# Editing an antibody against a hydrogenase subunit D domain

A tryptophan sits in a surface loop of the target, next to a lysine and close to helices bearing both hydrophobic and charged side chains. This patch belongs to the F420-non-reducing hydrogenase iron-sulfur subunit D domain-containing protein of Thermodesulfobacterium. Our binder is an antibody Fv, with heavy chain (HC) and light chain (LC) each numbered sequentially. Every structure and effect described here comes from computer prediction, not from measurement.

Target sequence: MKGKTLMFVCRELGSEEEMKDREDIVLKTLDCAGDLTVFEVLKALEEGFQQVFVVGCKKGTCKSRIGNLRAEKRMATVRRYLGKWAEGYRLEMVYLNKEKGQTLLDQILKA

Starting binder: VH: QVQLQQSGGGSVKPGGSLKLSCSASGFTFSNQIDSWVRQTPEKRLEWVASMKYNGKKNYPDTVKGRFTISRDTVKNIVYLQMSSLRSEDTAMYYCVREKIISDYWGQGTTVTVSS VL: DVLLTQTPLSLPVSLGEQASISCRSSQSRDDEDGSSDVEWYLQKPGQSPKLLIYKENIRASGVPDRFSGSGSGTDFTLKISRVEAEDLGIYYCFQYYNNRQTFGGGTKLEIK

Computed backbone of the complex, before any changes:
Amino acid sequence: MKGKTLMFVCRELGSEEEMKDREDIVLKTLDCAGDLTVFEVLKALEEGFQQVFVVGCKKGTCKSRIGNLRAEKRMATVRRYLGKWAEGYRLEMVYLNKEKGQTLLDQILKA
Amino acid sequence: QVQLQQSGGGSVKPGGSLKLSCSASGFTFSNQIDSWVRQTPEKRLEWVASMKYNGKKNYPDTVKGRFTISRDTVKNIVYLQMSSLRSEDTAMYYCVREKIISDYWGQGTTVTVSS
Amino acid sequence: DVLLTQTPLSLPVSLGEQASISCRSSQSRDDEDGSSDVEWYLQKPGQSPKLLIYKENIRASGVPDRFSGSGSGTDFTLKISRVEAEDLGIYYCFQYYNNRQTFGGGTKLEIK
């Protein structure tokens, strides 16, 4: 994984403590995955992030029933808008299985 | 402060060569597209060269084989080497650095090709 | 290659009026999702061109909300809801397609 990573995390899932020793990873908390905007992601990529991860809530546990679906649609829109830029950036919608001990870092490293 | 400062240009006879330079300040080299766009005396804009951050170069057929884009990533300078110049190449040449939702244009450099 | 046809070539307006500029592409988009690839640029007198609208309706930084873009398929429109003096200049539509860049012929926005 190269370059700086921005991770959007639902408030219920993420802690900056997991990333305190990682200067290449910035964590940004959302109240809900459905609060993610297309402009926010495009701006982050323009400002120097090479990767953007969006960590969705477990299905059925999001405060909004469709928050994860909205985030997925917005990430798809970002991918479509990247067009000529698509080869230069990595965009991921990921989900944690906390019952299996997965961490935010596990999703970035994808072991 | 982000700026593109151009140099080079001038008058040359048909068949001649020129090299344009574009110095970028306030940037770090990153995912961008560097391009050269010319504006004809009739105010039409024409793309003439581009280079992605990964070094892939593209040209329109009108200048392919005659124009070459290149860059020095250490000095953050973009070049346009023009050869076999024709009268229809007379224009104001802009260097352009594009990011996703922002763009930066140099001040323009005039190239005149005439007998 | 793509041909972008802008209309009108000259658009005289009074300050405070709405302005509408059309751009027609000779090529339908080859993407399956149908999203717009048209961008809009403004060149003010004595200045270099500058991006106004990226893709469908994403305004570049510092662009006021009186500017909006719309369209699909081959027909695209830039609207200015209330023209101000700082909006005068030449507007170009732009399309990136198959690693090639194409500009429209320009529309000069000027005072009646």

In the starting model, the HC CDR-H3 loop lies against the target's helix from F39 to E46 and against target W85. CDR-H1 and CDR-H2 meet target K84 to Y89, while the LC faces target R80, Y81 and K84. Each mutant is built on the best design so far, the incumbent, and compared with it.

## HC Y53T and HC I101N

The mutant with HC Y53T and HC I101N is predicted to lose affinity. In the incumbent, HC Y53 hydrogen-bonds to the backbone of target E87 and G88, and HC I101 rests against target F39 and K43. Threonine has less reach, and asparagine replaces a hydrophobic side chain with a polar one. The mutant cannot be placed reliably, and either edit could be responsible.

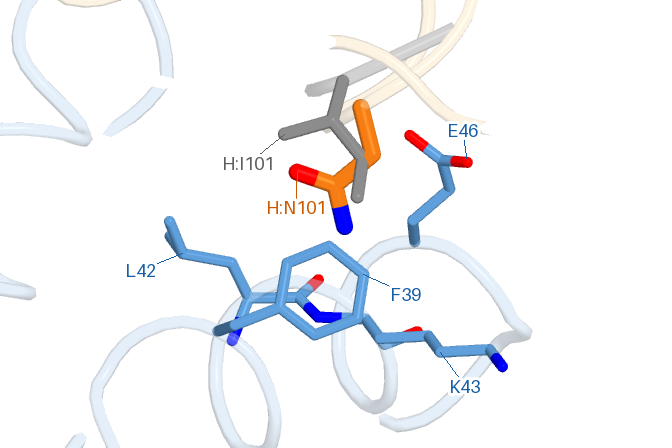
HC I101N overlaid on the earlier pose near target F39, L42, K43 and E46, with the old side chain gray, the new one orange and target residues blue. Here and below, any dashes link polar atoms that lie close in one sampled model; only those that persist from model to model count as bonds in the text.

## HC I100E and HC I101S

For HC I100E with HC I101S, the predicted verdict is strongly destabilizing for binding. HC I100 normally nestles among target L42, L45, L82, W85 and Y89, beside E46. Glutamate would bring a charge into this oily hollow, next to another acid, while serine removes much of the neighboring hydrophobic surface. These explanations are inferences, since no dependable pose emerges and the edits come together.

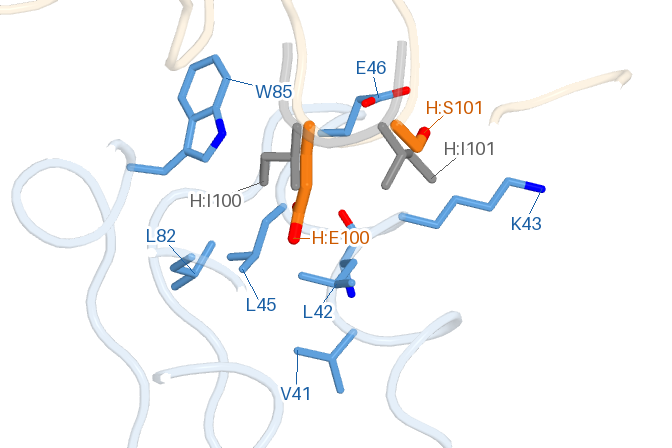
HC I100E and HC I101S overlaid on the earlier pose, with target L42, K43, L45, E46, L82 and W85.

## LC Y96R

The binder carrying LC Y96R falls far short of the incumbent in predicted binding. LC Y96, in CDR-L3, lies against target K84, and an aromatic ring is a natural partner for a lysine. Arginine removes the ring and probably sets one positive charge against another, although the modelled complex is too uncertain to show it.

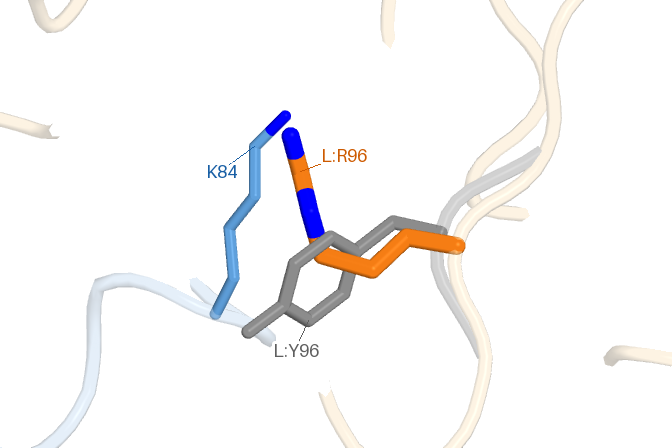
LC Y96R overlaid on the earlier pose beside target K84.

## HC I100F

The HC I100F mutant loses predicted affinity. Phenylalanine still touches target L42, L82 and W85, but gives up isoleucine's contacts with L45, E46 and Y89, including the backbone hydrogen bond to E46. Hydrogen bonds also shift elsewhere in both chains. Hydrophobicity alone seems insufficient here, and a broad, flat ring may fit the hollow less well than a compact branch.

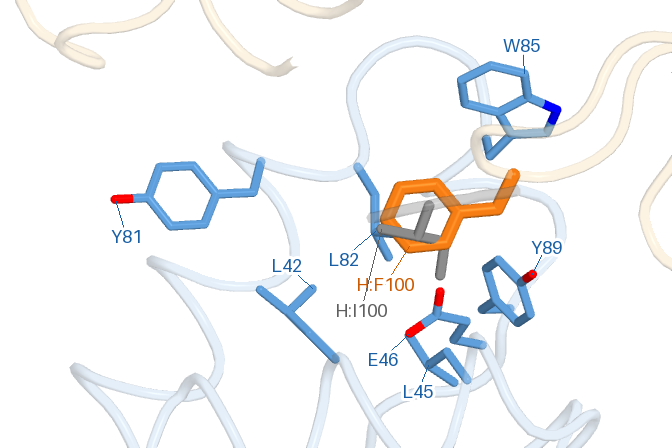
HC I100F among target L42, L45, E46, L82, W85 and Y89.

## LC E56K

LC E56K is computed to destabilize binding. The original glutamate, in CDR-L2, hydrogen-bonds to target Y81. Lysine reverses the charge and cannot accept a hydrogen bond from the tyrosine hydroxyl. That is a plausible cause, but the mutant's position on the target remains unresolved.

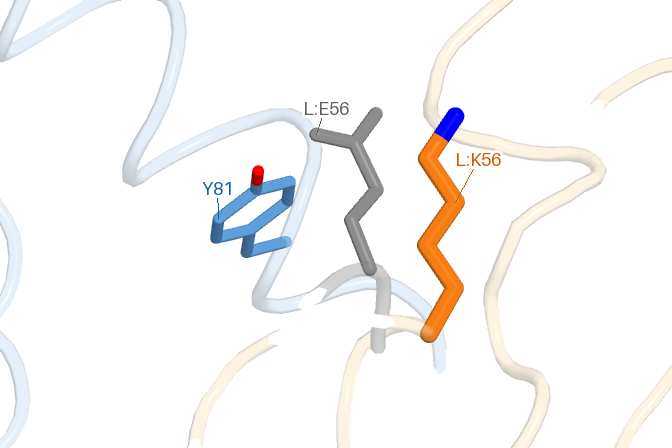
LC E56K overlaid on the earlier pose beside target Y81.

## HC S102L

With HC S102L, the binder is predicted to underperform the incumbent by a wide margin. This CDR-H3 serine hydrogen-bonds to target E46 through both its backbone and its hydroxyl. Leucine has no hydroxyl, and its bulk may push the acid away from the loop. No trustworthy pose is available to separate these possibilities.

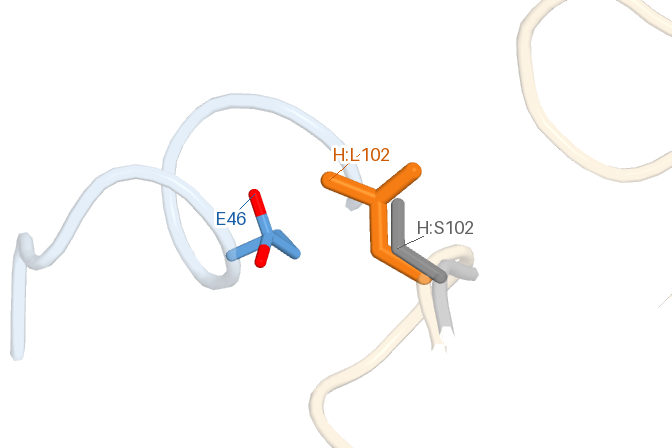
HC S102L beside target E46.

## LC Y96M

The LC Y96M mutant is expected to lose affinity. Methionine puts a flexible, uncharged chain where the tyrosine ring meets target K84, and the model finds no convincing placement. The predicted loss is smaller than with arginine, suggesting that removing the ring is costly and that positive charge adds to the cost.

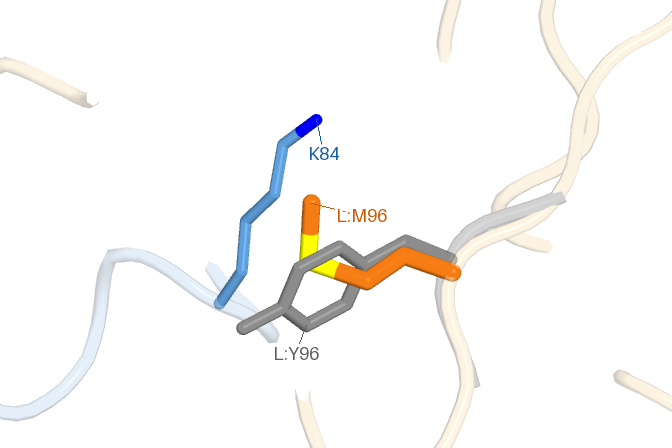
LC Y96M overlaid on the earlier pose beside target K84.

## HC K99G and LC S35H

The pairing of HC K99G and LC S35H is predicted to be severely destabilizing for binding. HC K99 leans on target E46, whereas LC S35 only grazes target R80 and Y81. Glycine removes a side chain and may loosen CDR-H3, while histidine adds bulk to CDR-L1. With an uncertain pose and simultaneous edits, the cause stays open.

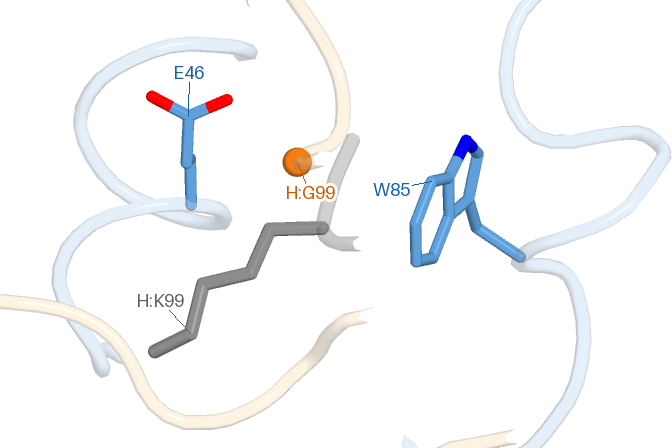
HC K99G with target E46 and W85.

## LC D37I

The binder carrying LC D37I outperforms the incumbent in predicted binding. The CDR-L1 aspartate has no lasting contact with the target, but isoleucine settles against target Y81. Covering that ring with a nonpolar side chain probably helps. The interface also adjusts: LC K55 replaces LC Y54 in bonding to the backbone of target Y81, and LC E39 loses its salt bridge to target K84. The edit is carried forward in a new incumbent.

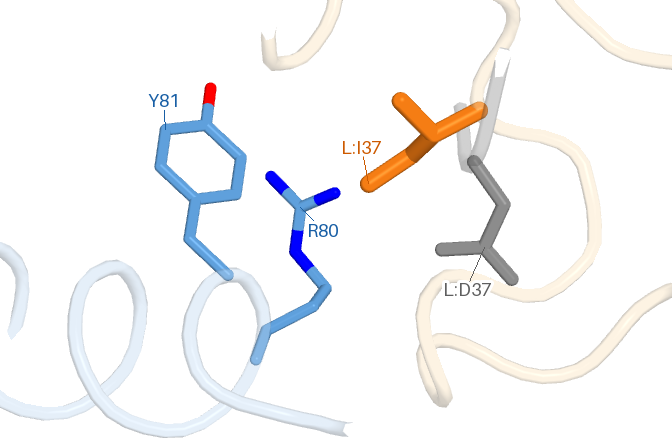
LC D37I beside target R80 and Y81.

## HC Y53F

The HC Y53F mutant roughly keeps its predicted affinity. Removing the hydroxyl ends this residue's hydrogen bonds to target E87 and the G88 backbone, but the ring lies against both residues. Those bonds appear dispensable, perhaps because water can satisfy the same groups. The incumbent stays, with its tyrosine.

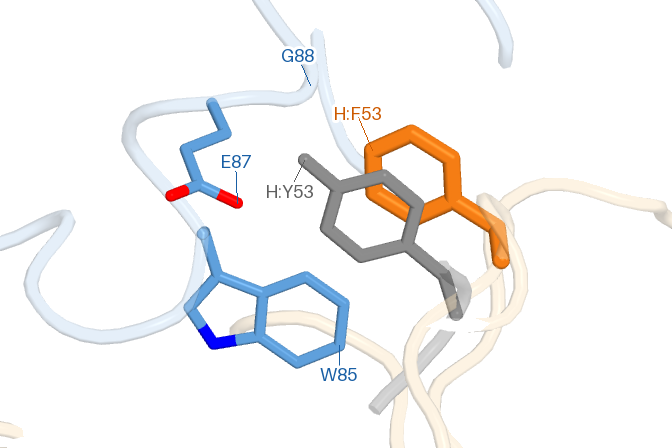
HC Y53F near target W85, E87 and G88.

## HC I101F

For HC I101F, the computed verdict is destabilizing for binding. Isoleucine touches target F39, L42, K43 and E46, and its backbone hydrogen-bonds to E46. Phenylalanine retains only a nonbonded contact with E46, suggesting that the ring sits poorly along this helix. A new salt bridge between HC K52 and target E87 does not appear to compensate.

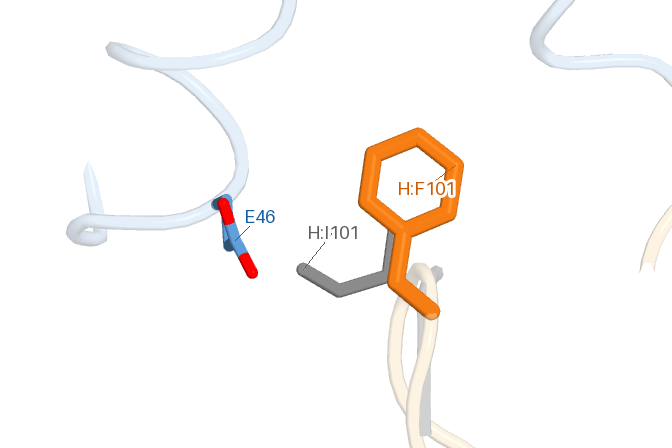
HC I101F beside target E46, with the old binder overlaid on the new pose.

## HC N31H and HC Y53L

Carrying HC N31H and HC Y53L, the binder about matches the incumbent in predicted binding. In CDR-H1, histidine keeps the contact with target Y89 and trades a hydrogen bond to target W85 for one to Q50. Leucine has no steady partner where tyrosine met target E87 and G88. This edge of the interface looks tolerant, although the edits may offset each other. Neither is kept.

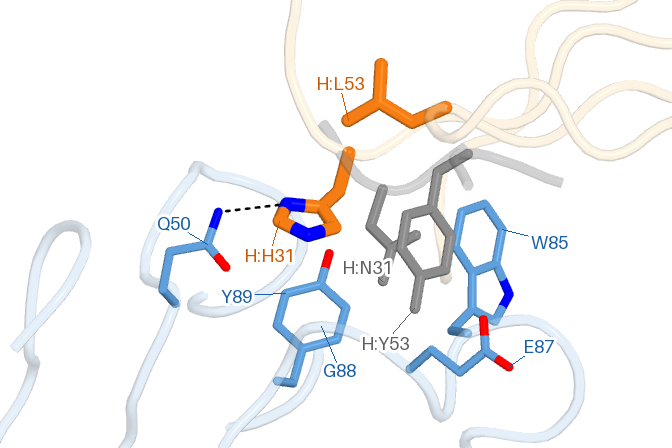
HC N31H and HC Y53L with target Q50, W85, E87, G88 and Y89.

## LC I58V

The LC I58V mutant is predicted to lose affinity. In the incumbent, this CDR-L2 isoleucine only brushes target F39 and Y81. The smaller valine makes closer contact with F39, and LC Y54 gains contact with target L42. These changes do not explain the outcome, a reminder that an added contact need not mean a better design.

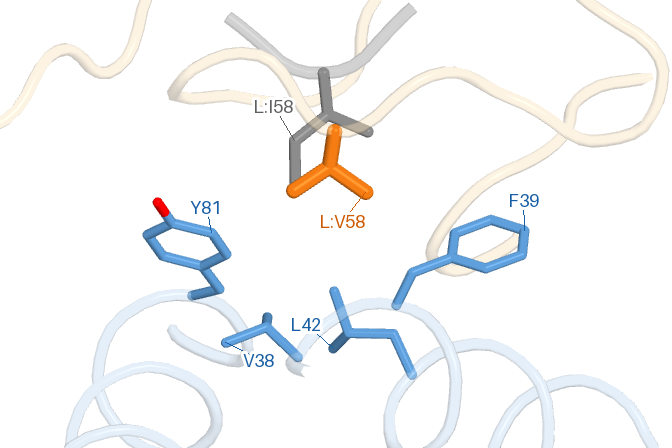
LC I58V near target V38, F39, L42 and Y81.

## HC I100T and LC Y54N

HC I100T with LC Y54N is modelled as destabilizing for binding. Threonine forms new hydrogen bonds to target E46 and the L42 backbone, but loses isoleucine's contacts with L45, L82, W85 and Y89. LC position 54, in the framework, just skims target F39 with either side chain. Leaving the hydrophobic hollow underfilled is a likely cost, though the LC edit may contribute.

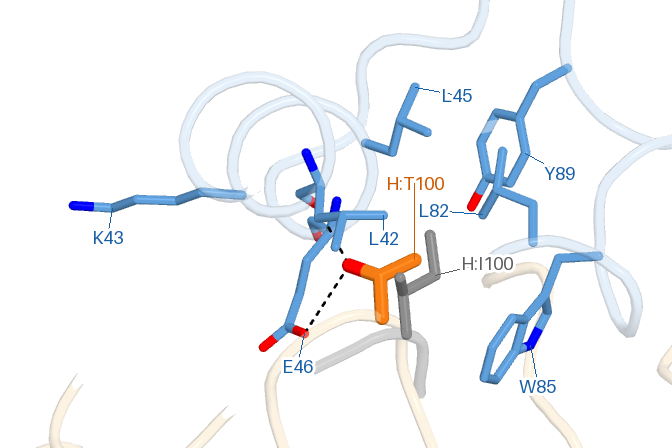
HC I100T among target L42, L45, E46, L82, W85 and Y89.

## LC Y96F

With LC Y96F, the binder is about level with the incumbent in predicted binding. Phenylalanine lies against target K84 just as tyrosine does. Taken with the arginine and methionine mutants, this suggests that the ring matters and the hydroxyl is optional. The incumbent retains tyrosine.

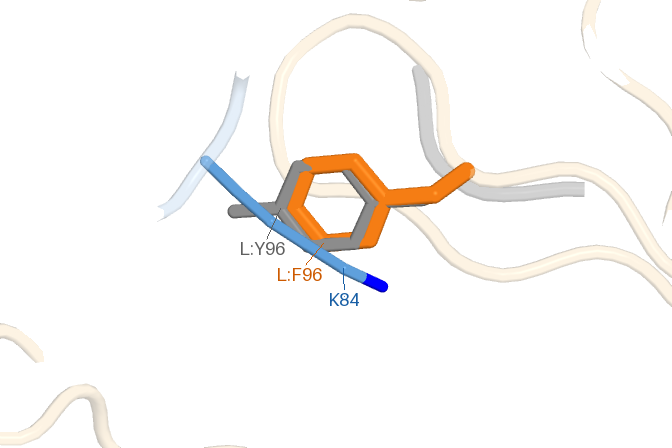
LC Y96F beside target K84.

## HC I33V

The HC I33V mutant gains predicted affinity. This CDR-H1 position touches target K84 and W85 both before and after the edit. Nearby, HC E98 gains a backbone hydrogen bond to target W85 as HC N31 loses one, and HC I100 and I101 shed some helix contacts. The shorter branch may let the target loop settle differently, but the contacts offer no clear explanation. This mutant becomes the incumbent.

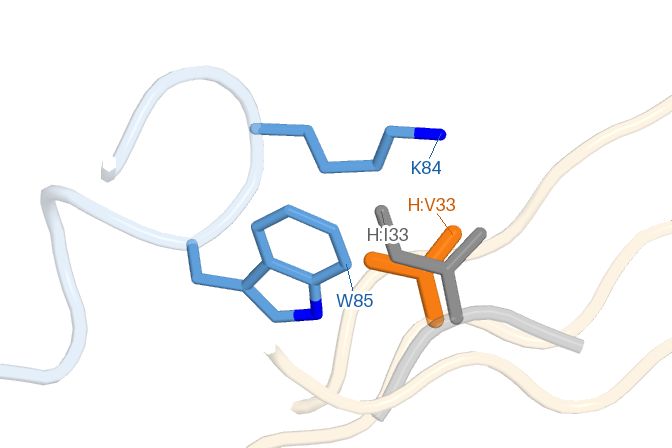
HC I33V beside target K84 and W85.

## LC I58F and LC Q101E

For LC I58F with LC Q101E, the predicted verdict is stabilizing for binding. Phenylalanine rests against target F39, where isoleucine only grazed Y81. In CDR-L3, glutamate turns a glancing contact with target K84 into a salt bridge. LC E56 also regains its hydrogen bond to target Y81, while HC I100 loses contact with target L42 and L82. Aromatic contact and charge pairing are both plausible benefits, but neither edit is tested alone. Both pass into the new incumbent.

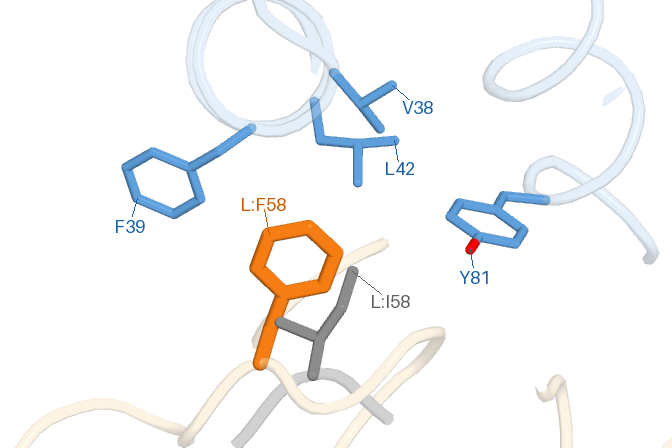
LC I58F near target V38, F39, L42 and Y81.

## LC S35K

The binder carrying LC S35K is predicted to bind about as well as the incumbent. Serine and lysine alike make only marginal contact with target R80, so the added positive charge probably stays far enough away to matter little. The edit is not kept.

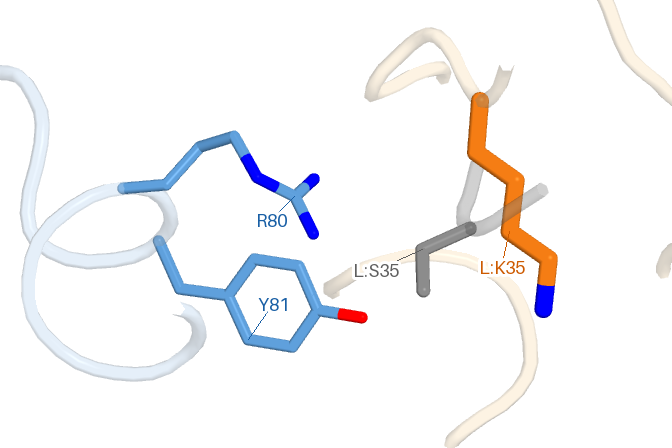
LC S35K near target R80 and Y81.

## The resulting design and what the target wants

The best design combines HC I33V with LC D37I, I58F and Q101E. Its predicted binding is far better than that of the starting binder, with moderate confidence in the modelled interface.

Final binder: VH: QVQLQQSGGGSVKPGGSLKLSCSASGFTFSNQVDSWVRQTPEKRLEWVASMKYNGKKNYPDTVKGRFTISRDTVKNIVYLQMSSLRSEDTAMYYCVREKIISDYWGQGTTVTVSS VL: DVLLTQTPLSLPVSLGEQASISCRSSQSRDDEDGSSIVEWYLQKPGQSPKLLIYKENFRASGVPDRFSGSGSGTDFTLKISRVEAEDLGIYYCFQYYNNRETFGGGTKLEIK

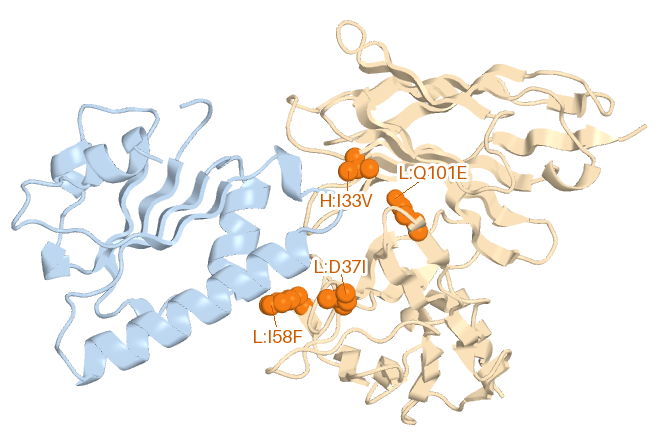
The whole final complex, with the target pale blue, the binder pale orange and the side chains that differ from the start as orange spheres.

The predictions favor preserving CDR-H3. Compact, branched isoleucines suit HC 100, against target L45, W85 and Y89, and HC 101, along the neighboring helix. The small, polar HC S102 joins the loop's backbone in hydrogen-bonding to target E46.

Around target K84, they favor an aromatic ring at LC 96 and valine over isoleucine at HC 33. The acids HC E98 and LC E101 form salt bridges to this lysine in the final model. Target Y81 is best served by a hydrophobic side chain at LC 37 and a hydrogen-bond acceptor at LC 56. Phenylalanine at LC 58 meets target F39, although its predicted benefit cannot be separated from that of LC E101. HC 53 and LC 35 tolerate some variation.

The predictions argue against phenylalanine at HC 100 or 101, leucine at HC 102, valine at LC 58, and positive charge at LC 56 or 96. Polar replacements for the CDR-H3 isoleucines also look risky, though they appear only alongside other edits.